Sequence variants of a minibinder against a Burkholderiaceae winged helix-turn-helix protein

The target was a winged helix-turn-helix DNA-binding family protein from Burkholderiaceae.

Target sequence: MQTVHAEGMHRADIKALIYKKGQTMSGIARTFGISESSVRNALIRPVLSGELAISEFVEVPPHKLWPERWTVDGRRIRPRYRHKYIGAETGPVR

Starting binder sequence: SPEEEAREEAFRRMIEKVADLFNALSASSLSAEQIIAILNAERAKVFAQFGGHPDELDEGIEALTAIGARLLRRQ

Predicted starting complex, target first:
């Protein structure tokens, strides 16, 4: 299993990037017409709407944020859920 | 419970379909009108399947709407 530093960005770093650009989760949600929970949940599990919103806002391709969810050429990797909310099973890896 | 497991499976299949649809439409030469029609039909299916389940409904509808915005901007 690869470390967070070897692949993608840790959720804390994504949150910091959002805040450094002067926005909040609710601000992104409002801008893109989705729920705040979809933006927040995208940091812990596959949530397509929140992923696209965050990617667009921070101007970082989705595969650099979540290489396990997006290919380099911008295709969406099928999400895997063991439960509706995967945070309890995923540990520190996204 | 068996009902919750079936709904969770149906939700996973729906989310997988939205991902597949994004990839297929991204690679297609369809017009904006054709893409909109396909996504509207999919939203109607999600409403029919998850209308009594607001969390699943909202996530599915938001996903289809988000990929639509991304696809139409690329064109």

All structures and binding outcomes described here were computed, not measured.

The first mutant put glutamate in place of Asp20 and phenylalanine in place of Glu62 in the starting binder, the initial baseline. Asp20, on helix 1, had formed a salt bridge with target Arg78, while Glu62, on helix 3, had rested against target Ile34 and hydrogen-bonded to Ser38 and the Ser35 backbone. Compared with the baseline, the changes produced much looser predicted binding. No reliable complex emerged, possibly because phenylalanine cannot make those hydrogen bonds.

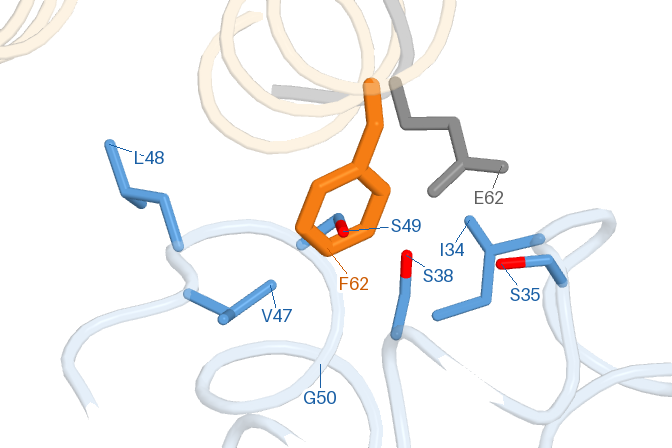
Phenylalanine in place of Glu62 near target Ile34, Ser35 and Ser38, with the old side chain gray, the new one orange and target residues blue. In every panel, a dashed line is a polar contact in that particular model; the text follows the consensus of the predictions, so the two can differ.

The second mutant had tyrosine in place of Glu62 and glutamate in place of Ile15, a helix 1 residue that had touched target Pro79. Here the changes sharply lowered predicted binding. The binder sat differently, with Glu15 against target Leu48 and Tyr62 among target Phe32, Ile34, Ser49, Leu52 and Ala53. Both made backbone hydrogen bonds, which apparently did not compensate for the original contacts.

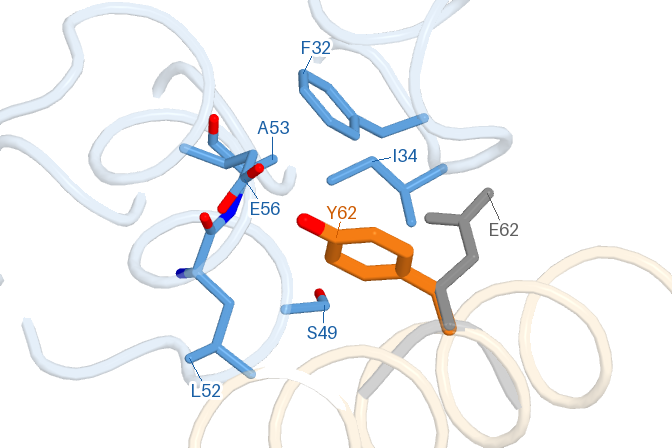
Tyrosine in place of Glu62 near target Phe32, Ile34 and Leu52.

Next came phenylalanine in place of Val18, which had grazed target Leu48 from helix 1, and lysine in place of Asp58, a helix 3 residue with no stable partner. This mutant outperformed the baseline in predicted binding, and both changes were kept. The binder shifted, and Lys58 hydrogen-bonded to target Ser35 and Ser37, while Phe18 remained peripheral. Lysine's longer reach may have helped, although its effect was not isolated.

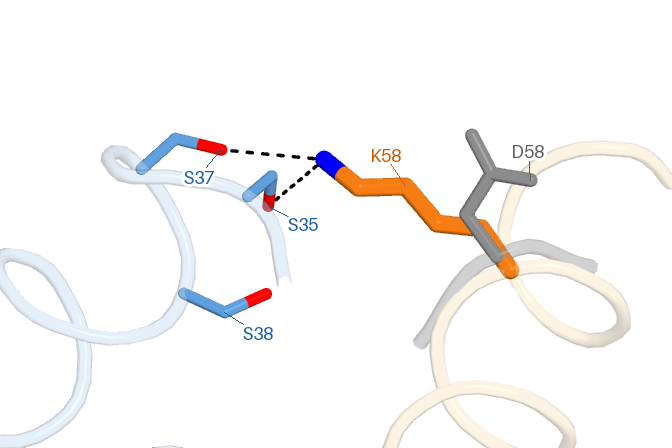
Lysine in place of Asp58 near target Ser35, Ser37 and Ser38.

Leucine in place of that serine-bound Lys58 was combined with phenylalanine in place of Ile67, which had lightly touched target Leu52 from helix 3. Predicted engagement of the target waned markedly. The binder could not be placed with confidence. Leucine cannot donate lysine's hydrogen bonds, and the aromatic ring may have crowded the interface.

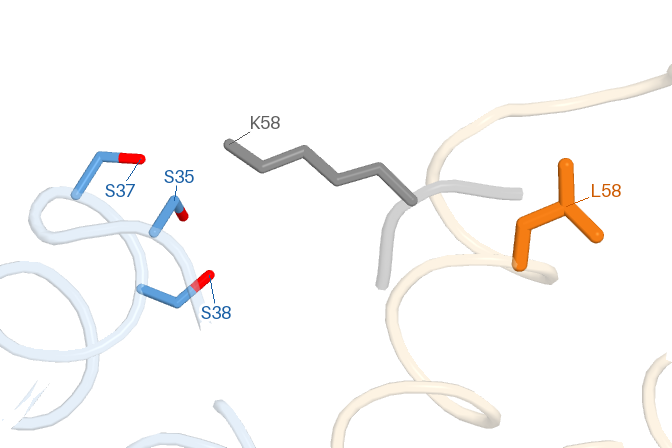
Leucine in place of Lys58 near target Ser35, Ser37 and Ser38.

Another mutant carried glutamine in place of Asn23 and leucine in place of Arg73. Asn23, on helix 1, had hydrogen-bonded to the backbone of target Gly74, and Arg73, on helix 3, had formed a salt bridge with target Glu56. In a word, predicted binding was worse, and by a wide margin. No dependable arrangement was found. The loss of positive charge or the longer amide could have been responsible.

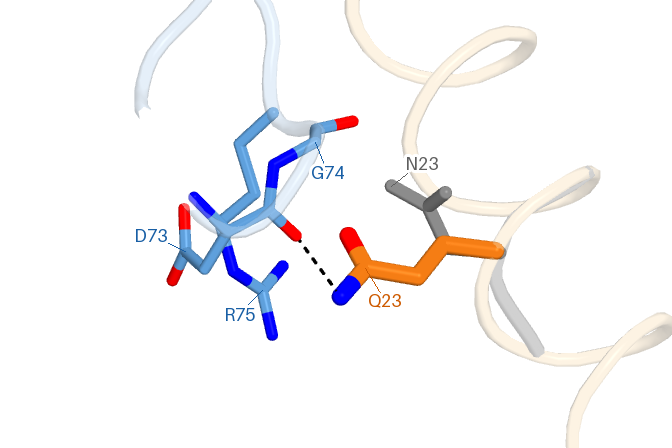
Glutamine in place of Asn23 near target Asp73, Gly74 and Arg75.

Leucine in place of Glu16, the helix 1 salt-bridge partner of target Arg78, accompanied lysine in place of Arg70. From helix 3, Arg70 had lain against target Leu52, hydrogen-bonded to its backbone and to Ser55, and paired with Glu56. Relative to the baseline, these changes produced far looser predicted binding. The binder's position was uncertain. Leucine removed an acid facing a basic loop, and lysine may not have reproduced arginine's contacts.

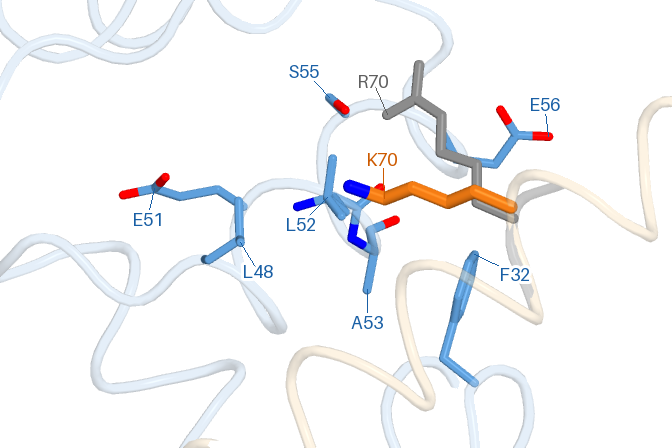
Lysine in place of Arg70 near target Leu52, Ser55 and Glu56.

Histidine in place of Glu62 and tyrosine in place of Ile67 altered the binder's contacts with the target's Ile34 to Ser38 stretch and with Leu52, respectively. Here the pair greatly lowered predicted binding. No convincing complex formed. Histidine may have matched the serine hydrogen bonds poorly, or tyrosine may have been too bulky.

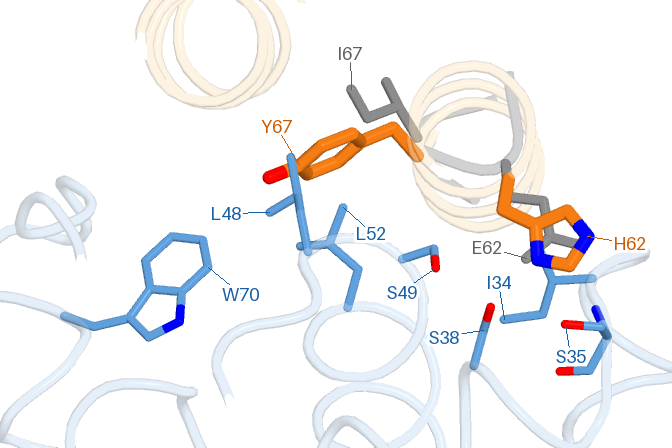
Histidine in place of Glu62 and tyrosine in place of Ile67 near target Ser35, Ser38, Leu48 and Leu52.

Serine in place of Ala19 was tested with tyrosine in place of Glu59. Ala19, on helix 1, had nestled against target Leu48 and Arg76, and Glu59, on helix 3, had formed a salt bridge with target Arg45. The mutant's predicted binding fell far short of the baseline. Its placement was unresolved, but a hydroxyl beside leucine and the missing charge pair were both plausible costs.

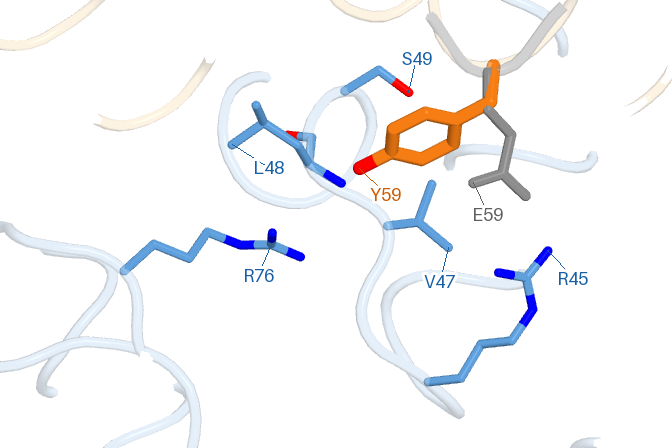
Tyrosine in place of Glu59 near target Arg45, Val47 and Leu48.

On helix 1, glycine in place of Glu9 was paired with isoleucine in place of Asn23. The old residues had made a salt bridge to target Arg78 and a hydrogen bond to target Gly74, respectively. Predicted engagement persisted essentially unchanged, and the baseline was retained. Gly9 had no consistent partner and Ile23 only brushed target Gly74, suggesting that neither polar contact was essential.

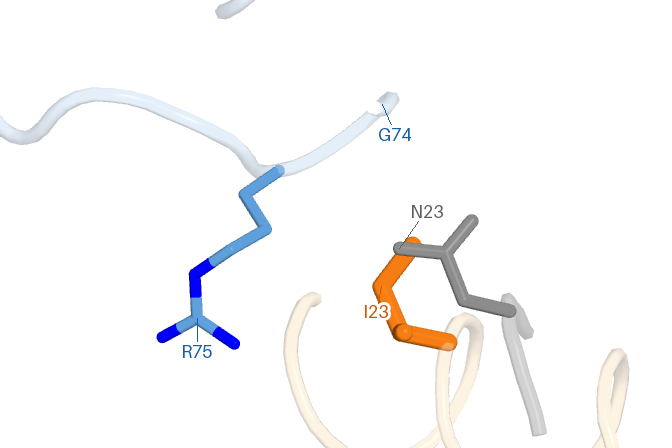
Isoleucine in place of Asn23 near target Gly74 and Arg75.

The next mutant had isoleucine in place of Phe22 on helix 1 and leucine in place of Ala66 on helix 3. Both old residues had touched target Leu52, and Ala66 had also met target Ser49. Predicted binding was, in short, much worse. No reliable docking resulted, perhaps because leucine overfilled a space suited to alanine or isoleucine lacked the ring's reach.

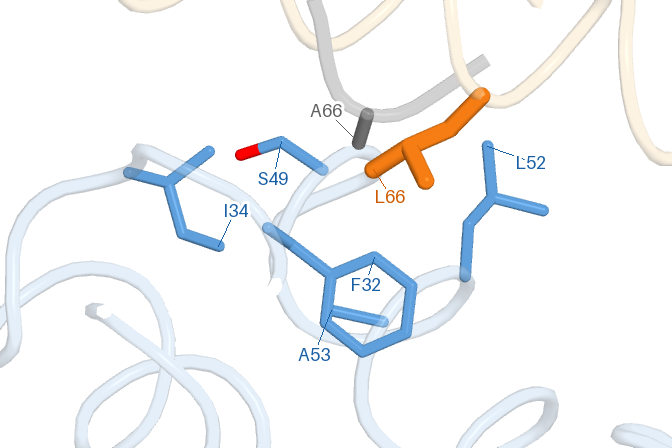
Leucine in place of Ala66 near target Ser49, Leu52 and Ala53.

Histidine in place of Phe18, which had skimmed target Leu48, was combined with aspartate in place of Glu59, the partner of target Arg45. Against the baseline, the changes produced much looser predicted binding. The complex was poorly defined. A polar ring may have disturbed nonpolar packing, or the shorter acid may have reached the arginine less easily.

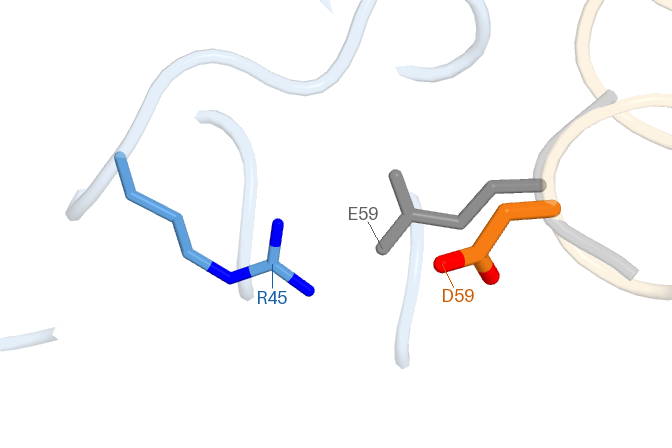
Aspartate in place of Glu59 near target Arg45.

Methionine in place of the same Phe18 came with arginine in place of Phe47, a helix 2 residue without a regular target contact. Here the changes raised predicted binding, and both entered the baseline. Met18 still only skimmed target Leu48, and Arg47 gained no steady partner. Elsewhere, binder Phe11 and Ile15 met target Tyr81 and Pro79, and Asp20 took over from Glu16 in pairing with target Arg78. The changed residues' own contacts did not explain the gain.

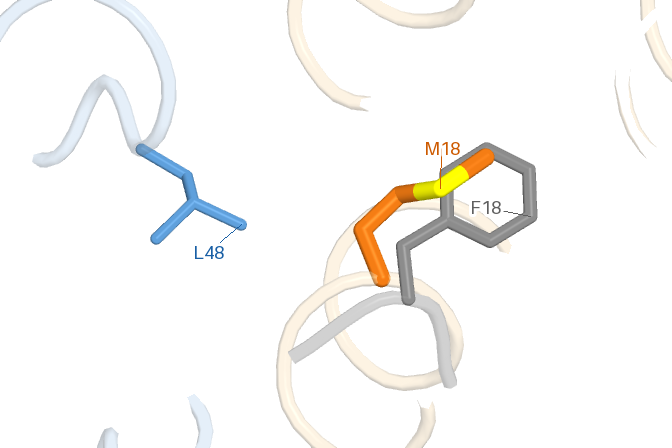
Methionine in place of Phe18 near target Leu48.

Aspartate in place of Asn23 was then joined by leucine in place of Arg73. In this baseline, Asn23 had lain against target Arg75 and Arg76 and hydrogen-bonded to the latter's backbone, while Arg73 had grazed target Thr31, Phe32 and Glu56. The mutant greatly underperformed the baseline in predicted binding. Asp23 kept only a slight contact with target Arg75, and Leu73 leaned on target Phe32. Binder Ile15, Asp20 and Ile67 lost contacts, suggesting a wider disturbance that could not be assigned to either change.

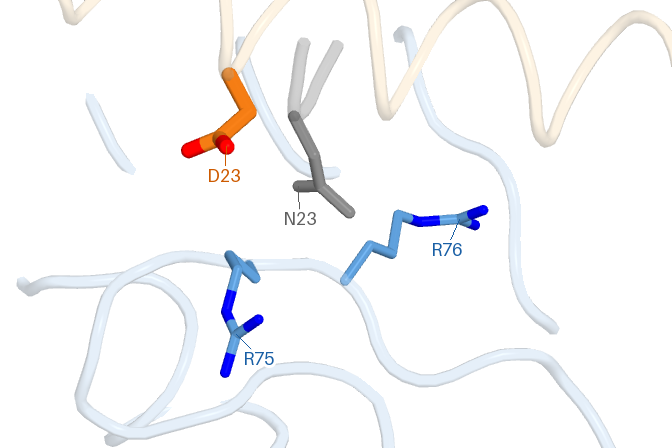
Aspartate in place of Asn23 near target Arg75 and Arg76.

Two charge reversals on helix 3 followed: arginine in place of the binder's Glu56, which had paired with target Lys84, and lysine in place of Glu62, which had bonded to target Ser35 and Ser38. Predicted engagement waned steeply. No trustworthy complex was obtained. Arginine may have been repelled by target Lys84, and a charged lysine cannot accept hydrogen bonds as glutamate does.

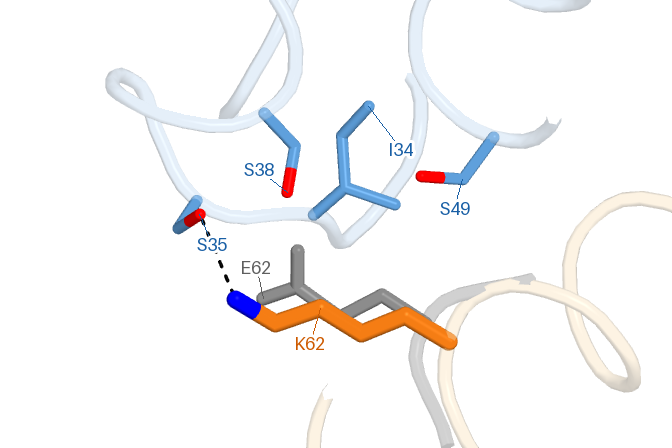
Lysine in place of Glu62 near target Ile34, Ser35 and Ser38.

Glutamate in place of Arg12 was tried with isoleucine in place of Arg70. Arg12, on helix 1, had brushed target Tyr81, and Arg70 had touched target Leu52 and paired with target Glu56. In a word, predicted binding was better, and this mutant became the baseline. The binder shifted, with Glu12 against target Pro79 and Ile70 against target Phe32, Leu52 and Glu56. Binder Ile15 and Ala19 settled onto target Leu48, and Glu16 replaced Asp20 at target Arg78. Better cover of the nonpolar patch, or less positive charge near the basic loop, may have accounted for the gain.

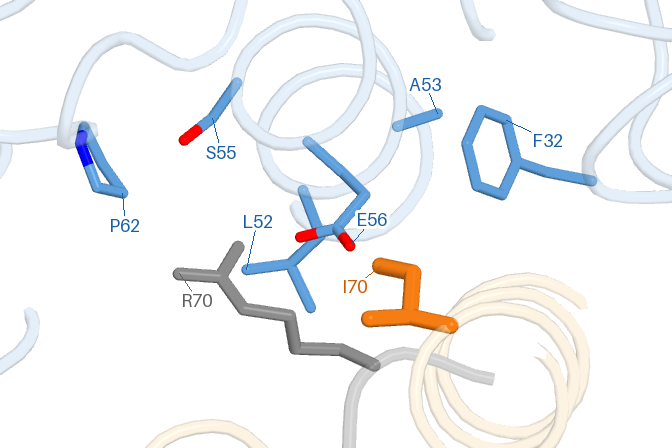
Isoleucine in place of Arg70 near target Phe32, Leu52 and Glu56.

Glutamine was then put in place of both Glu9, which by now had no stable partner, and the serine-bound Glu62. Compared with the baseline, the changes produced roughly equivalent predicted binding and were not kept. Gln62 preserved the contact with target Ile34 and the hydrogen bonds to Ser35 and Ser38, although binder Lys58 lost its bond to Ser35. Position 62 therefore appeared to depend on shape and hydrogen bonding more than on charge.

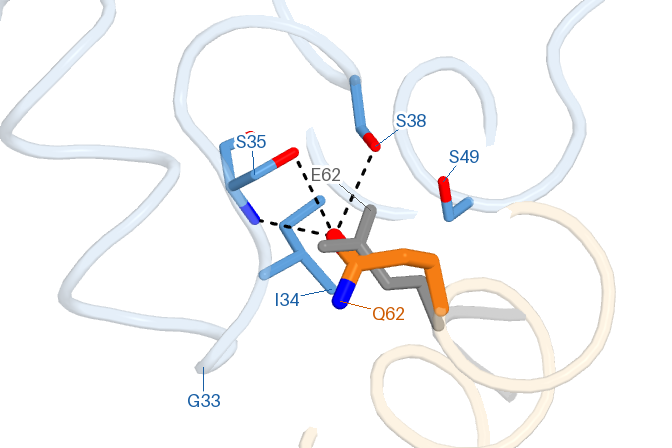
Glutamine in place of Glu62 near target Ile34, Ser35 and Ser38.

Valine in place of Ala27, a helix 1 residue with no lasting target contact, accompanied tyrosine in place of Glu59, the salt-bridge partner of target Arg45. Here the changes kept predicted binding about steady, and the baseline stood. Tyr59 hydrogen-bonded to target Arg45 and rested on Val47, plausibly offsetting the lost salt bridge. This tolerance pointed to Ser19 as the likelier liability in the earlier Tyr59 mutant, although the baselines differed.

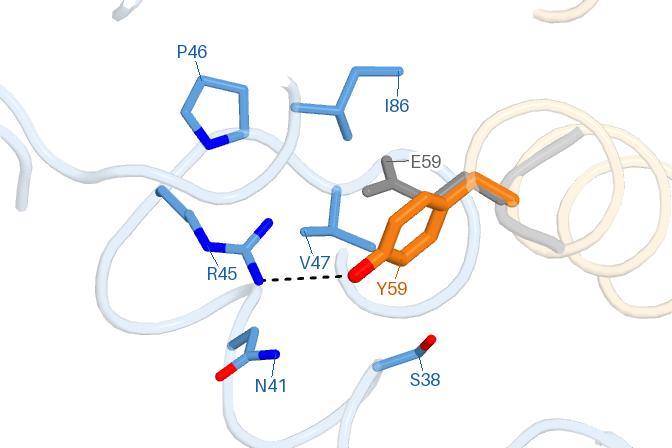
Tyrosine in place of Glu59 near target Arg45, Pro46 and Val47.

The best design overall differed from the start by Glu12, Met18, Arg47, Lys58 and Ile70. Its predicted binding was far better than that of the starting binder, and its interface was modelled with confidence.

Final binder sequence: SPEEEAREEAFERMIEKMADLFNALSASSLSAEQIIAILNAERAKVRAQFGGHPDELKEGIEALTAIGAILLRRQ

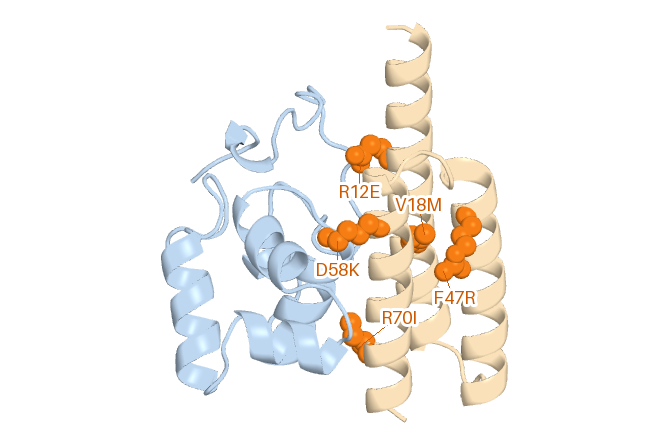
The whole final complex, with the target pale blue, the binder pale orange and side chains that differ from the start as orange spheres.

Taken together, the predictions favored a binder whose helix 3 offered hydrogen bonds at one end and compact nonpolar side chains further along. Lysine at 58 and glutamate or glutamine at 62 served the target's Ser35, Ser37 and Ser38, while glutamate or tyrosine at 59 engaged Arg45. Alanines at 63 and 66 and isoleucines at 67 and 70 covered the target surface formed by Phe32, Leu48, Ser49 and Leu52, with binder Arg73 against target Phe32 and binder Arg74 paired with target Glu56. Helix 1 extended the nonpolar face through Ile15, Ala19 and Phe22, and its acids at 16 and 20 met target Arg78 and Arg75.

The predictions argued most consistently against aromatic or basic residues at binder position 62, aromatic rings at 67 and leucine at 73. Added bulk at 66, polar residues at 15, 18 or 19, and leucine at 16 or 58 also appeared only in much poorer mutants. Because every mutant carried two changes, each of these single-position preferences remained an inference.